The target is an Activator of Hsp90 ATPase homologue 1/2-like C-terminal domain-containing protein from Bacteroidota.

Target sequence: MSESMIINEKIAFKSNKKEVWNLLTDPGMTKKYMFGCAVLSDWNLGSSITWKGLTEGGDEIIYVKGRITEIIEGERVSFTMFDPNMGIEDKPENYINLTYTLEDSETGTILQLIQEGFEGVENAEKRYPSEEPIC

Starting nanobody, numbered sequentially: QVQLVESGGGLVQAGGSLRLSCGASGTIFSFLSMGWYRQASGKQRELVASIRSDGTTNYADSVKGRFTISRDNAKNTVYLQMNSLKPEDTAVYYCKARLNLGVPRPPYWGQGTQVTVSS

The predicted pose of the binder on its target:
Amino acid sequence: MSESMIINEKIAFKSNKKEVWNLLTDPGMTKKYMFGCAVLSDWNLGSSITWKGLTEGGDEIIYVKGRITEIIEGERVSFTMFDPNMGIEDKPENYINLTYTLEDSETGTILQLIQEGFEGVENAEKRYPSEEPIC
Amino acid sequence: QVQLVESGGGLVQAGGSLRLSCGASGTIFSFLSMGWYRQASGKQRELVASIRSDGTTNYADSVKGRFTISRDNAKNTVYLQMNSLKPEDTAVYYCKARLNLGVPRPPYWGQGTQVTVSS
Repeated sequence: MSESMIINEKIAFKSNKKEVWNLLTDPGMTKKYMFGCAVLSDWNLGSSITWKGLTEGGDEIIYVKGRITEIIEGERVSFTMFDPNMGIEDKPENYINLTYTLEDSETGTILQLIQEGFEGVENAEKRYPSEEPIC
Repeated sequence: QVQLVESGGGLVQAGGSLRLSCGASGTIFSFLSMGWYRQASGKQRELVASIRSDGTTNYADSVKGRFTISRDNAKNTVYLQMNSLKPEDTAVYYCKARLNLGVPRPPYWGQGTQVTVSS
């Protein structure tokens, strides 16, 4: 049951690893393509990491909070993630792990995205990707 | 500013075909999972077809074998080829985009395009 809830995706880019790393870590870049959502972190082991945006009413909202658990600049970053808007308790058991790994390819870069640790998270099925409309 | 723009809807006779297009701008298309949903008058919005960034597809049982979803990453566009149309396919068709970066963001929706299948 629990370990079947792992998301493992690869995304191909024509851009080089440095450019893809900037797409993932630069708040100005994420703001442009993530619907106004800016990633904020000092990008060090143990640093906080947040994704922040604006509601339709113009108020600031934190979509995700967590901490960096591994980082090799330009290559790999792992962090914990908690959604403060799900109505569940902010405690370690309700965090998942996300890892971005960049590898060179013949035509650019492959980004591997792994999401794991859904076992024991309250409402984990709501966090696991769904084709159903939200709202 | 992200925009999804549907086109290709219209009136068609039963047994006919239509091709819907959804152009995405203001984001990085490679990060998107795309889908088509429809809502008939008085009914709930339902999934028709979806396509992941790697090309993996999924279809509602009611449209399997008749509808084909595809994407053209170079044109930032997702398509729905609808063949053998039935009056029951009459609905507003919506394009949906969801970001595949693991950050839980609500999906983005287009404004919809009407498809009407006459008998």

Every structure here is modelled, and every statement about binding is a prediction drawn from those models rather than a measurement.

## Candidate 1

The binder's isoleucine 28 changes to lysine and arginine 105 to tyrosine. Ile28, in CDR1, rests against target Leu23 and Tyr33, while Arg105, in CDR3, hydrogen-bonds to target Tyr63. The replacements leave predicted binding about as it was, and are not kept. Lys28 finds no stable partner, whereas Tyr105 lies against target Met34, Phe35 and Tyr63, so loss and gain may cancel.

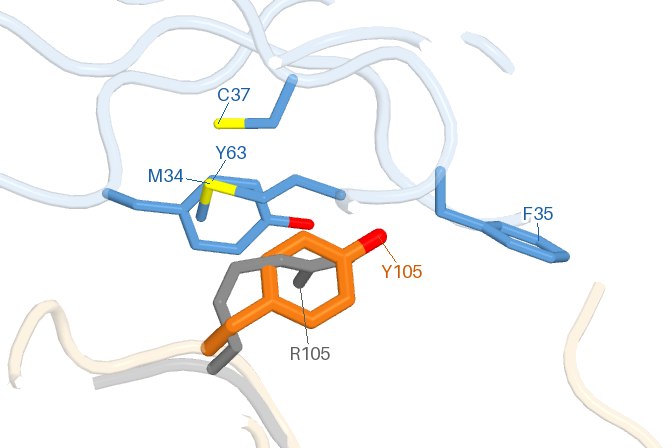
Arginine 105 to tyrosine near target Met34, Phe35 and Tyr63, with the old side chain gray, the new one orange and target residues blue. Throughout, dashed lines are the polar contacts of just the one model drawn; the text goes by what most predictions agree on, which may be fewer bonds.

## Candidate 2

Arginine 52, which forms a salt bridge from CDR2 to target Glu9, changes to lysine. Glycine 102, which grazes target Met81 and Leu98, changes to asparagine. Predicted affinity decreases, and the working design stands. Lys52 keeps the bridge. Asn102 meets target Trp51, Met81 and Leu98 and hydrogen-bonds to target Tyr100, which loses its bond to the backbone of binder Leu101. A polar side chain may suit this hydrophobic pocket poorly.

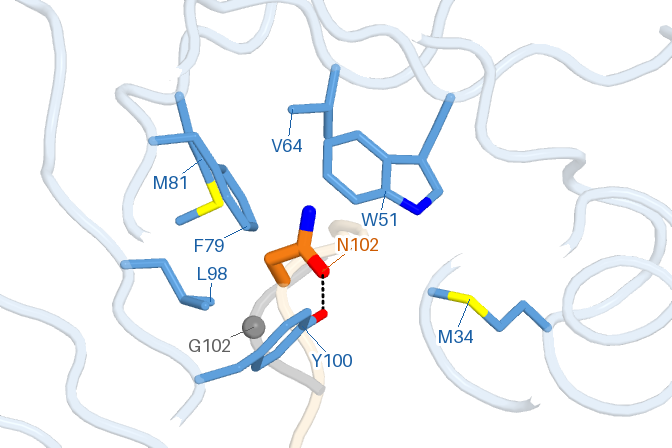
Glycine 102 to asparagine, with target Trp51, Met81, Leu98 and Tyr100.

## Candidate 3

Phenylalanine 31 changes to methionine and leucine 99 to proline. Phe31 touches target Ile11, Phe13 and Tyr33, and Leu99 touches target Met34. The predicted verdict is favorable, and this becomes the working design. Met31 lies among target Phe13, Leu23 and Tyr33, while Pro99 spans target Tyr33, Met34 and Phe35. Flexible methionine may fit more closely and proline may steady CDR3, though their contributions cannot be separated.

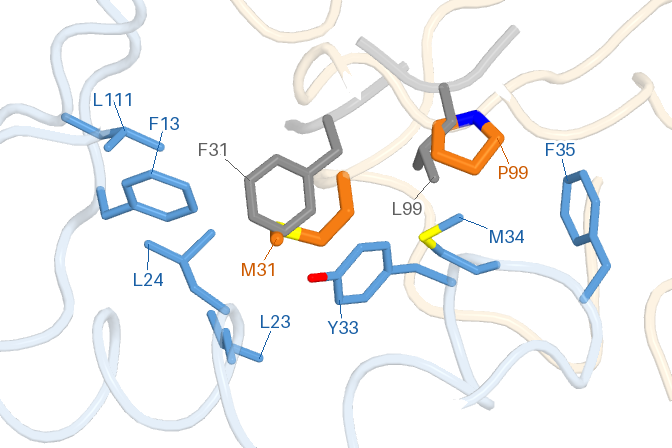
Phenylalanine 31 to methionine and leucine 99 to proline, with target Phe13, Leu23, Tyr33, Met34 and Phe35.

## Candidate 4

Leucine 32 changes to lysine and leucine 101 to glutamate. Leu32 contacts target Tyr33 and Phe35, and Leu101 contacts target Tyr33, Tyr100 and Leu113. For this variant, predicted affinity falls sharply, and both leucines stay. The model cannot place the binder reliably, probably because burying charges against hydrophobic surfaces is costly.

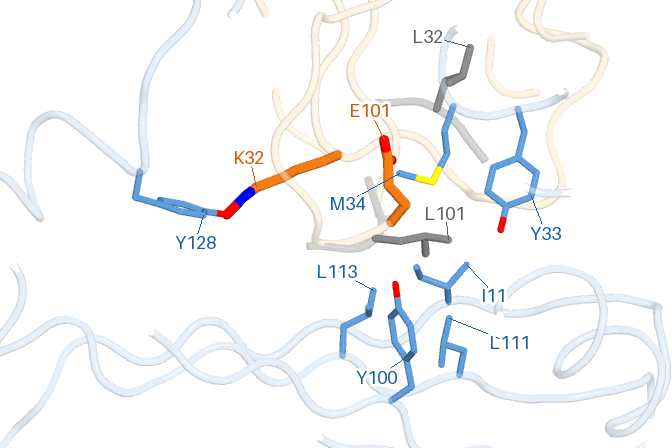
Leucine 101 to glutamate and leucine 32 to lysine, with target Tyr33, Met34, Tyr100 and Leu113.

## Candidate 5

Serine 53, only lightly touching target Ile11, changes to glycine, and proline 106, resting on target Tyr63, changes to lysine. Association is predicted to be favored over the working design, and both replacements carry forward. Lys106 forms a salt bridge with target Glu56, a plausible source of the gain. Gly53 makes little contact but may give CDR2 room beside the target's strand.

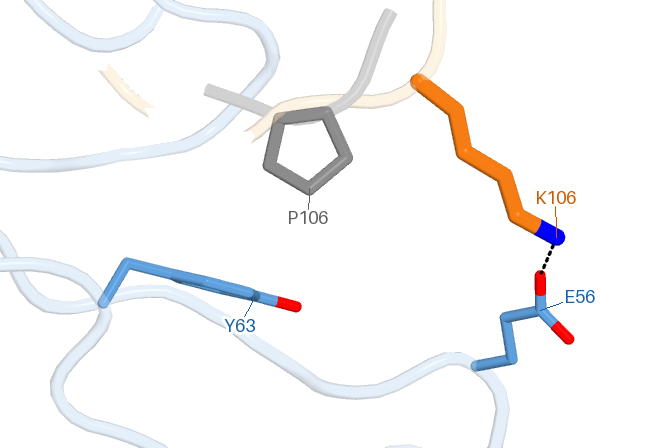
Proline 106 to lysine, with target Glu56 and Tyr63.

## Candidate 6

Lysine 96, salt-bridged to target Glu131, changes to histidine, and proline 99, seated on target Met34 and Phe35, changes to alanine. The computed call is greatly weakened binding, so neither is kept. His96, shorter and mostly uncharged, loses the bridge, and Ala99 scarcely reaches the target. Either loss could account for the decline.

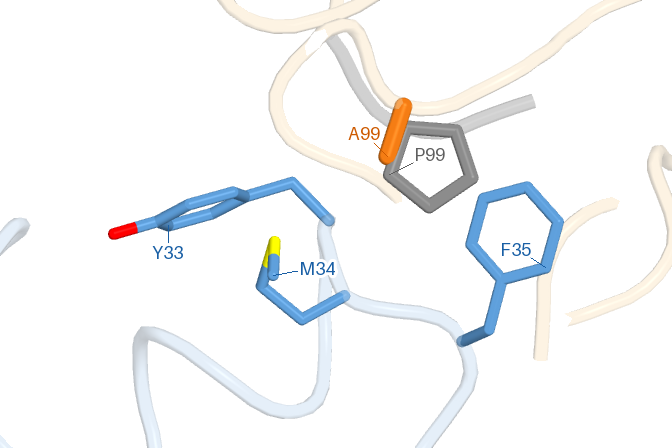
Proline 99 to alanine, with target Tyr33, Met34 and Phe35.

## Candidate 7

Isoleucine 28 changes to proline and serine 30 to aspartate. Ile28 lies against target Leu23, Lys32 and Tyr33, while Ser30 brushes target Ile11 and Phe13. The pair reduces predicted binding greatly and is discarded. Pro28 retains only target Tyr33, and Asp30 brings a charge near hydrophobic residues. Binder Met31 and Leu32 also lose contacts, suggesting a disturbed CDR1.

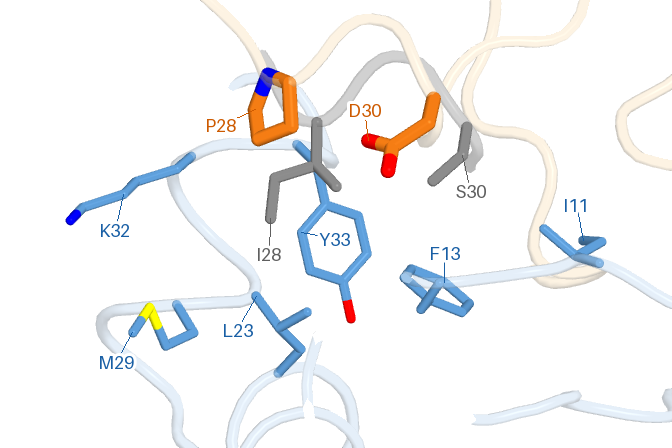
Isoleucine 28 to proline and serine 30 to aspartate, with target Ile11, Phe13, Leu23 and Tyr33.

## Candidate 8

Isoleucine 28, on the same helical surface, changes to methionine. Leucine 101, enclosed by target Met34, Trp51, Leu98, Tyr100 and Leu113, changes to tyrosine. Predicted affinity decreases steeply, and the working design stands. Met28 still finds hydrophobic partners, but Tyr101 no longer touches target Met34, Trp51 or Leu98. Its ring may be too bulky to sit where leucine does.

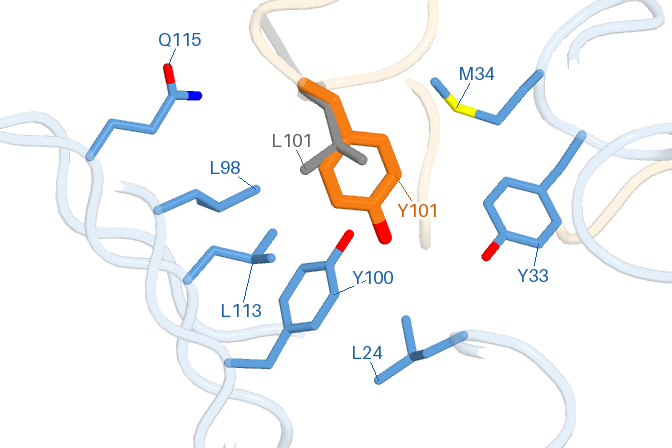
Leucine 101 to tyrosine, with target Tyr33, Met34, Leu98, Tyr100 and Leu113.

## Candidate 9

Isoleucine 28 changes to glutamate and serine 30 to valine, again altering the contacts with the target's helices and with its Ile11 and Phe13. The predicted verdict is neutral, and neither is adopted. Glu28 still lies against target Leu23 and Tyr33, and Val30 settles onto target Ile11 and Phe13. Position 28 apparently tolerates either charge, although the accompanying replacements could mask a cost.

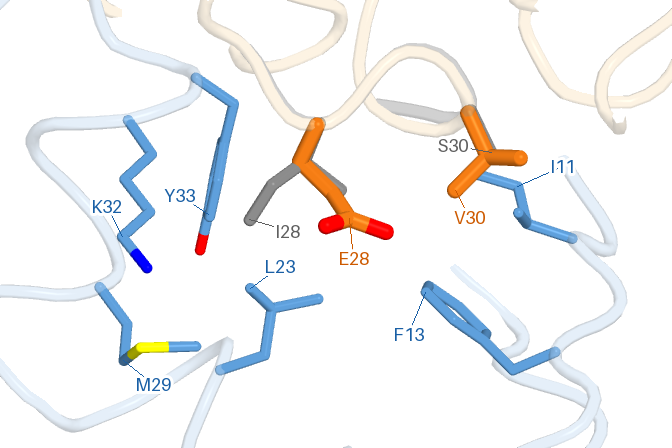
Isoleucine 28 to glutamate and serine 30 to valine, with target Ile11, Phe13, Leu23 and Tyr33.

## Candidate 10

Leucine 32, against target Tyr33 and Phe35, changes to valine. Arginine 98, which bonds to the backbone of target Pro129 and pairs with target Glu131, changes to proline. For this variant, predicted affinity falls far below that of the working design, which is retained. No dependable binding arrangement emerges. Proline cannot supply the salt bridge, and valine may be too short to reach the aromatic rings.

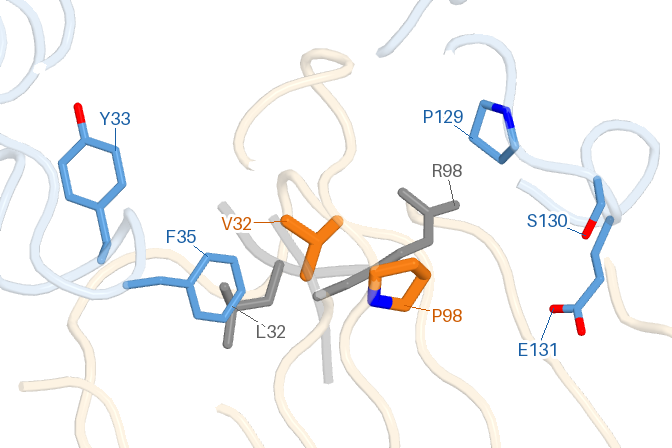
Arginine 98 to proline and leucine 32 to valine, with target Tyr33, Phe35, Pro129 and Glu131.

## Candidate 11

Threonine 27 changes to asparagine, as does aspartate 54. Thr27 hydrogen-bonds to the backbone of target Lys32, and Asp54 sits near the similarly charged target Glu9. Association is predicted to be strongly disfavored, and the pair is dropped. The binder shifts, Asn27 loses the hydrogen bond, and Asn54 hardly touches the target. Any relief of repulsion seems outweighed, perhaps by the loosening of CDR1.

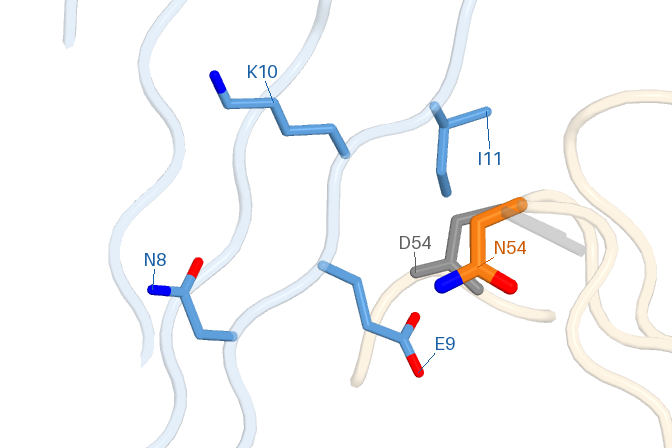
Aspartate 54 to asparagine, with target Glu9 and Lys10.

## Candidate 12

Asparagine 58, which has no lasting target contact, changes to phenylalanine. Asparagine 100, whose backbone bonds to target Gln115, changes to leucine. The computed call is improved binding, and both enter the working design. Phe58 rests on target Glu132 and Pro133, while Leu100 keeps the backbone bond and adds contact with target Ile11 and Leu113. Both probably help by burying more nonpolar surface.

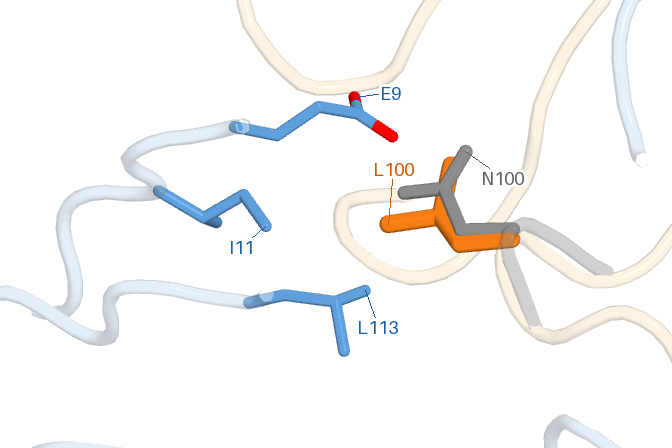
Asparagine 100 to leucine, with target Glu9, Ile11 and Leu113.

## Candidate 13

Glycine 53 changes back to serine and phenylalanine 58 back to asparagine. The Gly53 backbone now hydrogen-bonds to target Glu9, and Phe58 covers target Glu132 and Pro133. The replacements reduce predicted binding and are not kept. Ser53 touches target Ile11, but binder positions 53 and 54 lose their backbone bonds to Glu9, and Asn58 has no steady partner. This suggests that at least one of Gly53 and Phe58 matters.

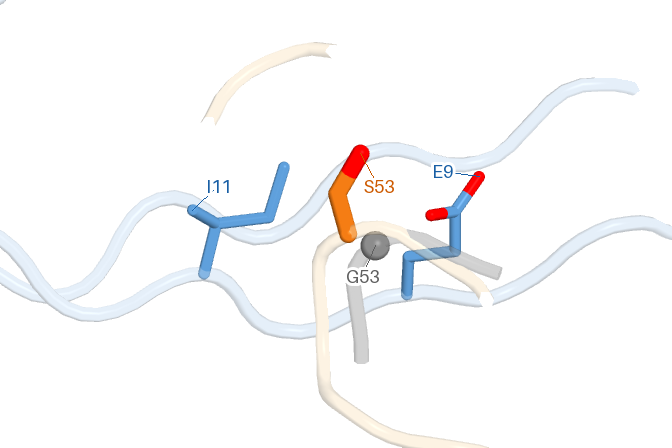
Glycine 53 to serine, with target Glu9 and Ile11.

## Candidate 14

Leucine 32, against target Tyr33 and Phe35, changes to phenylalanine, and threonine 56, with no regular target contact, changes to serine. Predicted affinity decreases greatly, and the working design stands. The binder moves, Phe32 keeps only target Tyr33, and Ser56 remains unengaged. Crowding by the larger ring is the likelier cause.

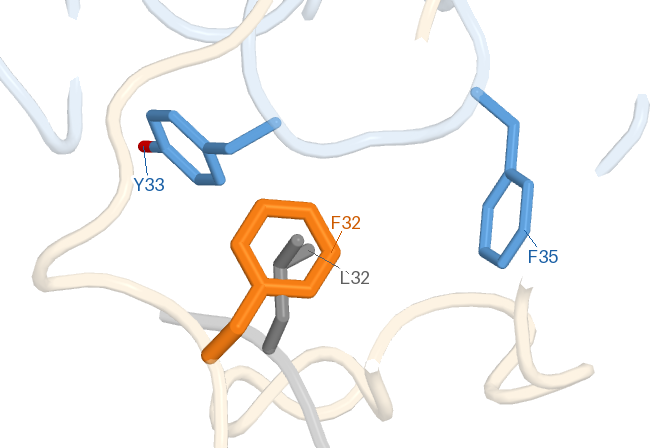
Leucine 32 to phenylalanine, with target Tyr33 and Phe35.

## Candidate 15

Arginine 52, lying against target Glu9, changes to tyrosine. Arginine 98, touching target Pro129 and salt-bridged to target Glu131, changes to methionine. The predicted verdict is strongly unfavorable, and both arginines stay. The model finds no convincing placement, plausibly because positive charge is withdrawn from an acidic region of the target.

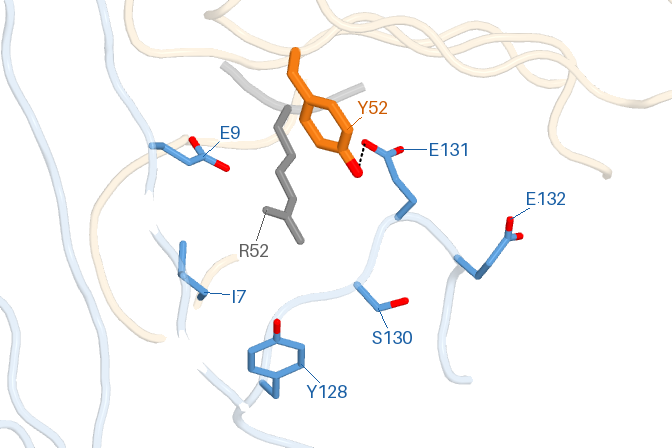
Arginine 52 to tyrosine, with target Glu9, Glu131 and Glu132.

## What the predictions favor

Candidate 12 is the best design, with a confidently modelled interface and predicted binding far better than that of the starting nanobody. It carries Met31, Gly53, Phe58, Pro99, Leu100 and Lys106.

Final sequence: QVQLVESGGGLVQAGGSLRLSCGASGTIFSMLSMGWYRQASGKQRELVASIRGDGTTFYADSVKGRFTISRDNAKNTVYLQMNSLKPEDTAVYYCKARPLLGVPRKPYWGQGTQVTVSS

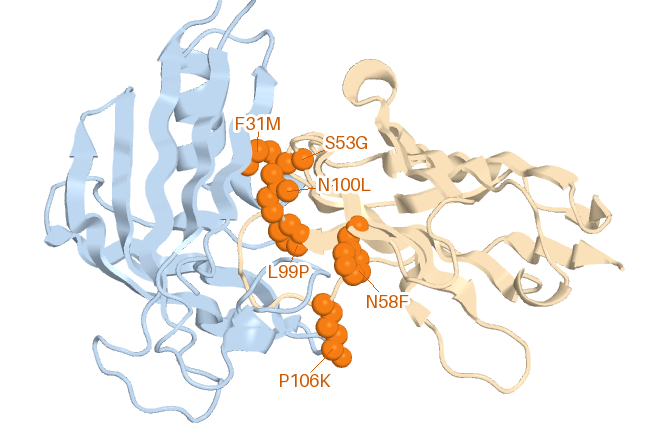
The final complex, with the target pale blue, the binder pale orange and side chains that differ from the start as orange spheres.

The predictions favor a hydrophobic center of moderately sized side chains. Binder Met31, Leu32 and Pro99 cover the surface around target Tyr33, Met34 and Phe35, while binder Leu100 and Leu101 reach the strands bearing target Ile11, Trp51, Leu98 and Leu113. Around this center, they favor positive charge: binder Lys96 and Arg98 at target Glu131, Lys106 at target Glu56, and Arg52 near target Glu9. Binder Thr27 supplies a hydrogen bond, Phe58 an aromatic cover for target Pro133, and Gly53 a close backbone approach to target Glu9.

The models argue against charged or aromatic residues at binder positions 32 and 101, smaller ones at 32 and 99, asparagine at 102, and loss of positive charge at 96 or 98. Position 28 appears more permissive. Because every candidate changes two residues, each preference for a single position remains an inference.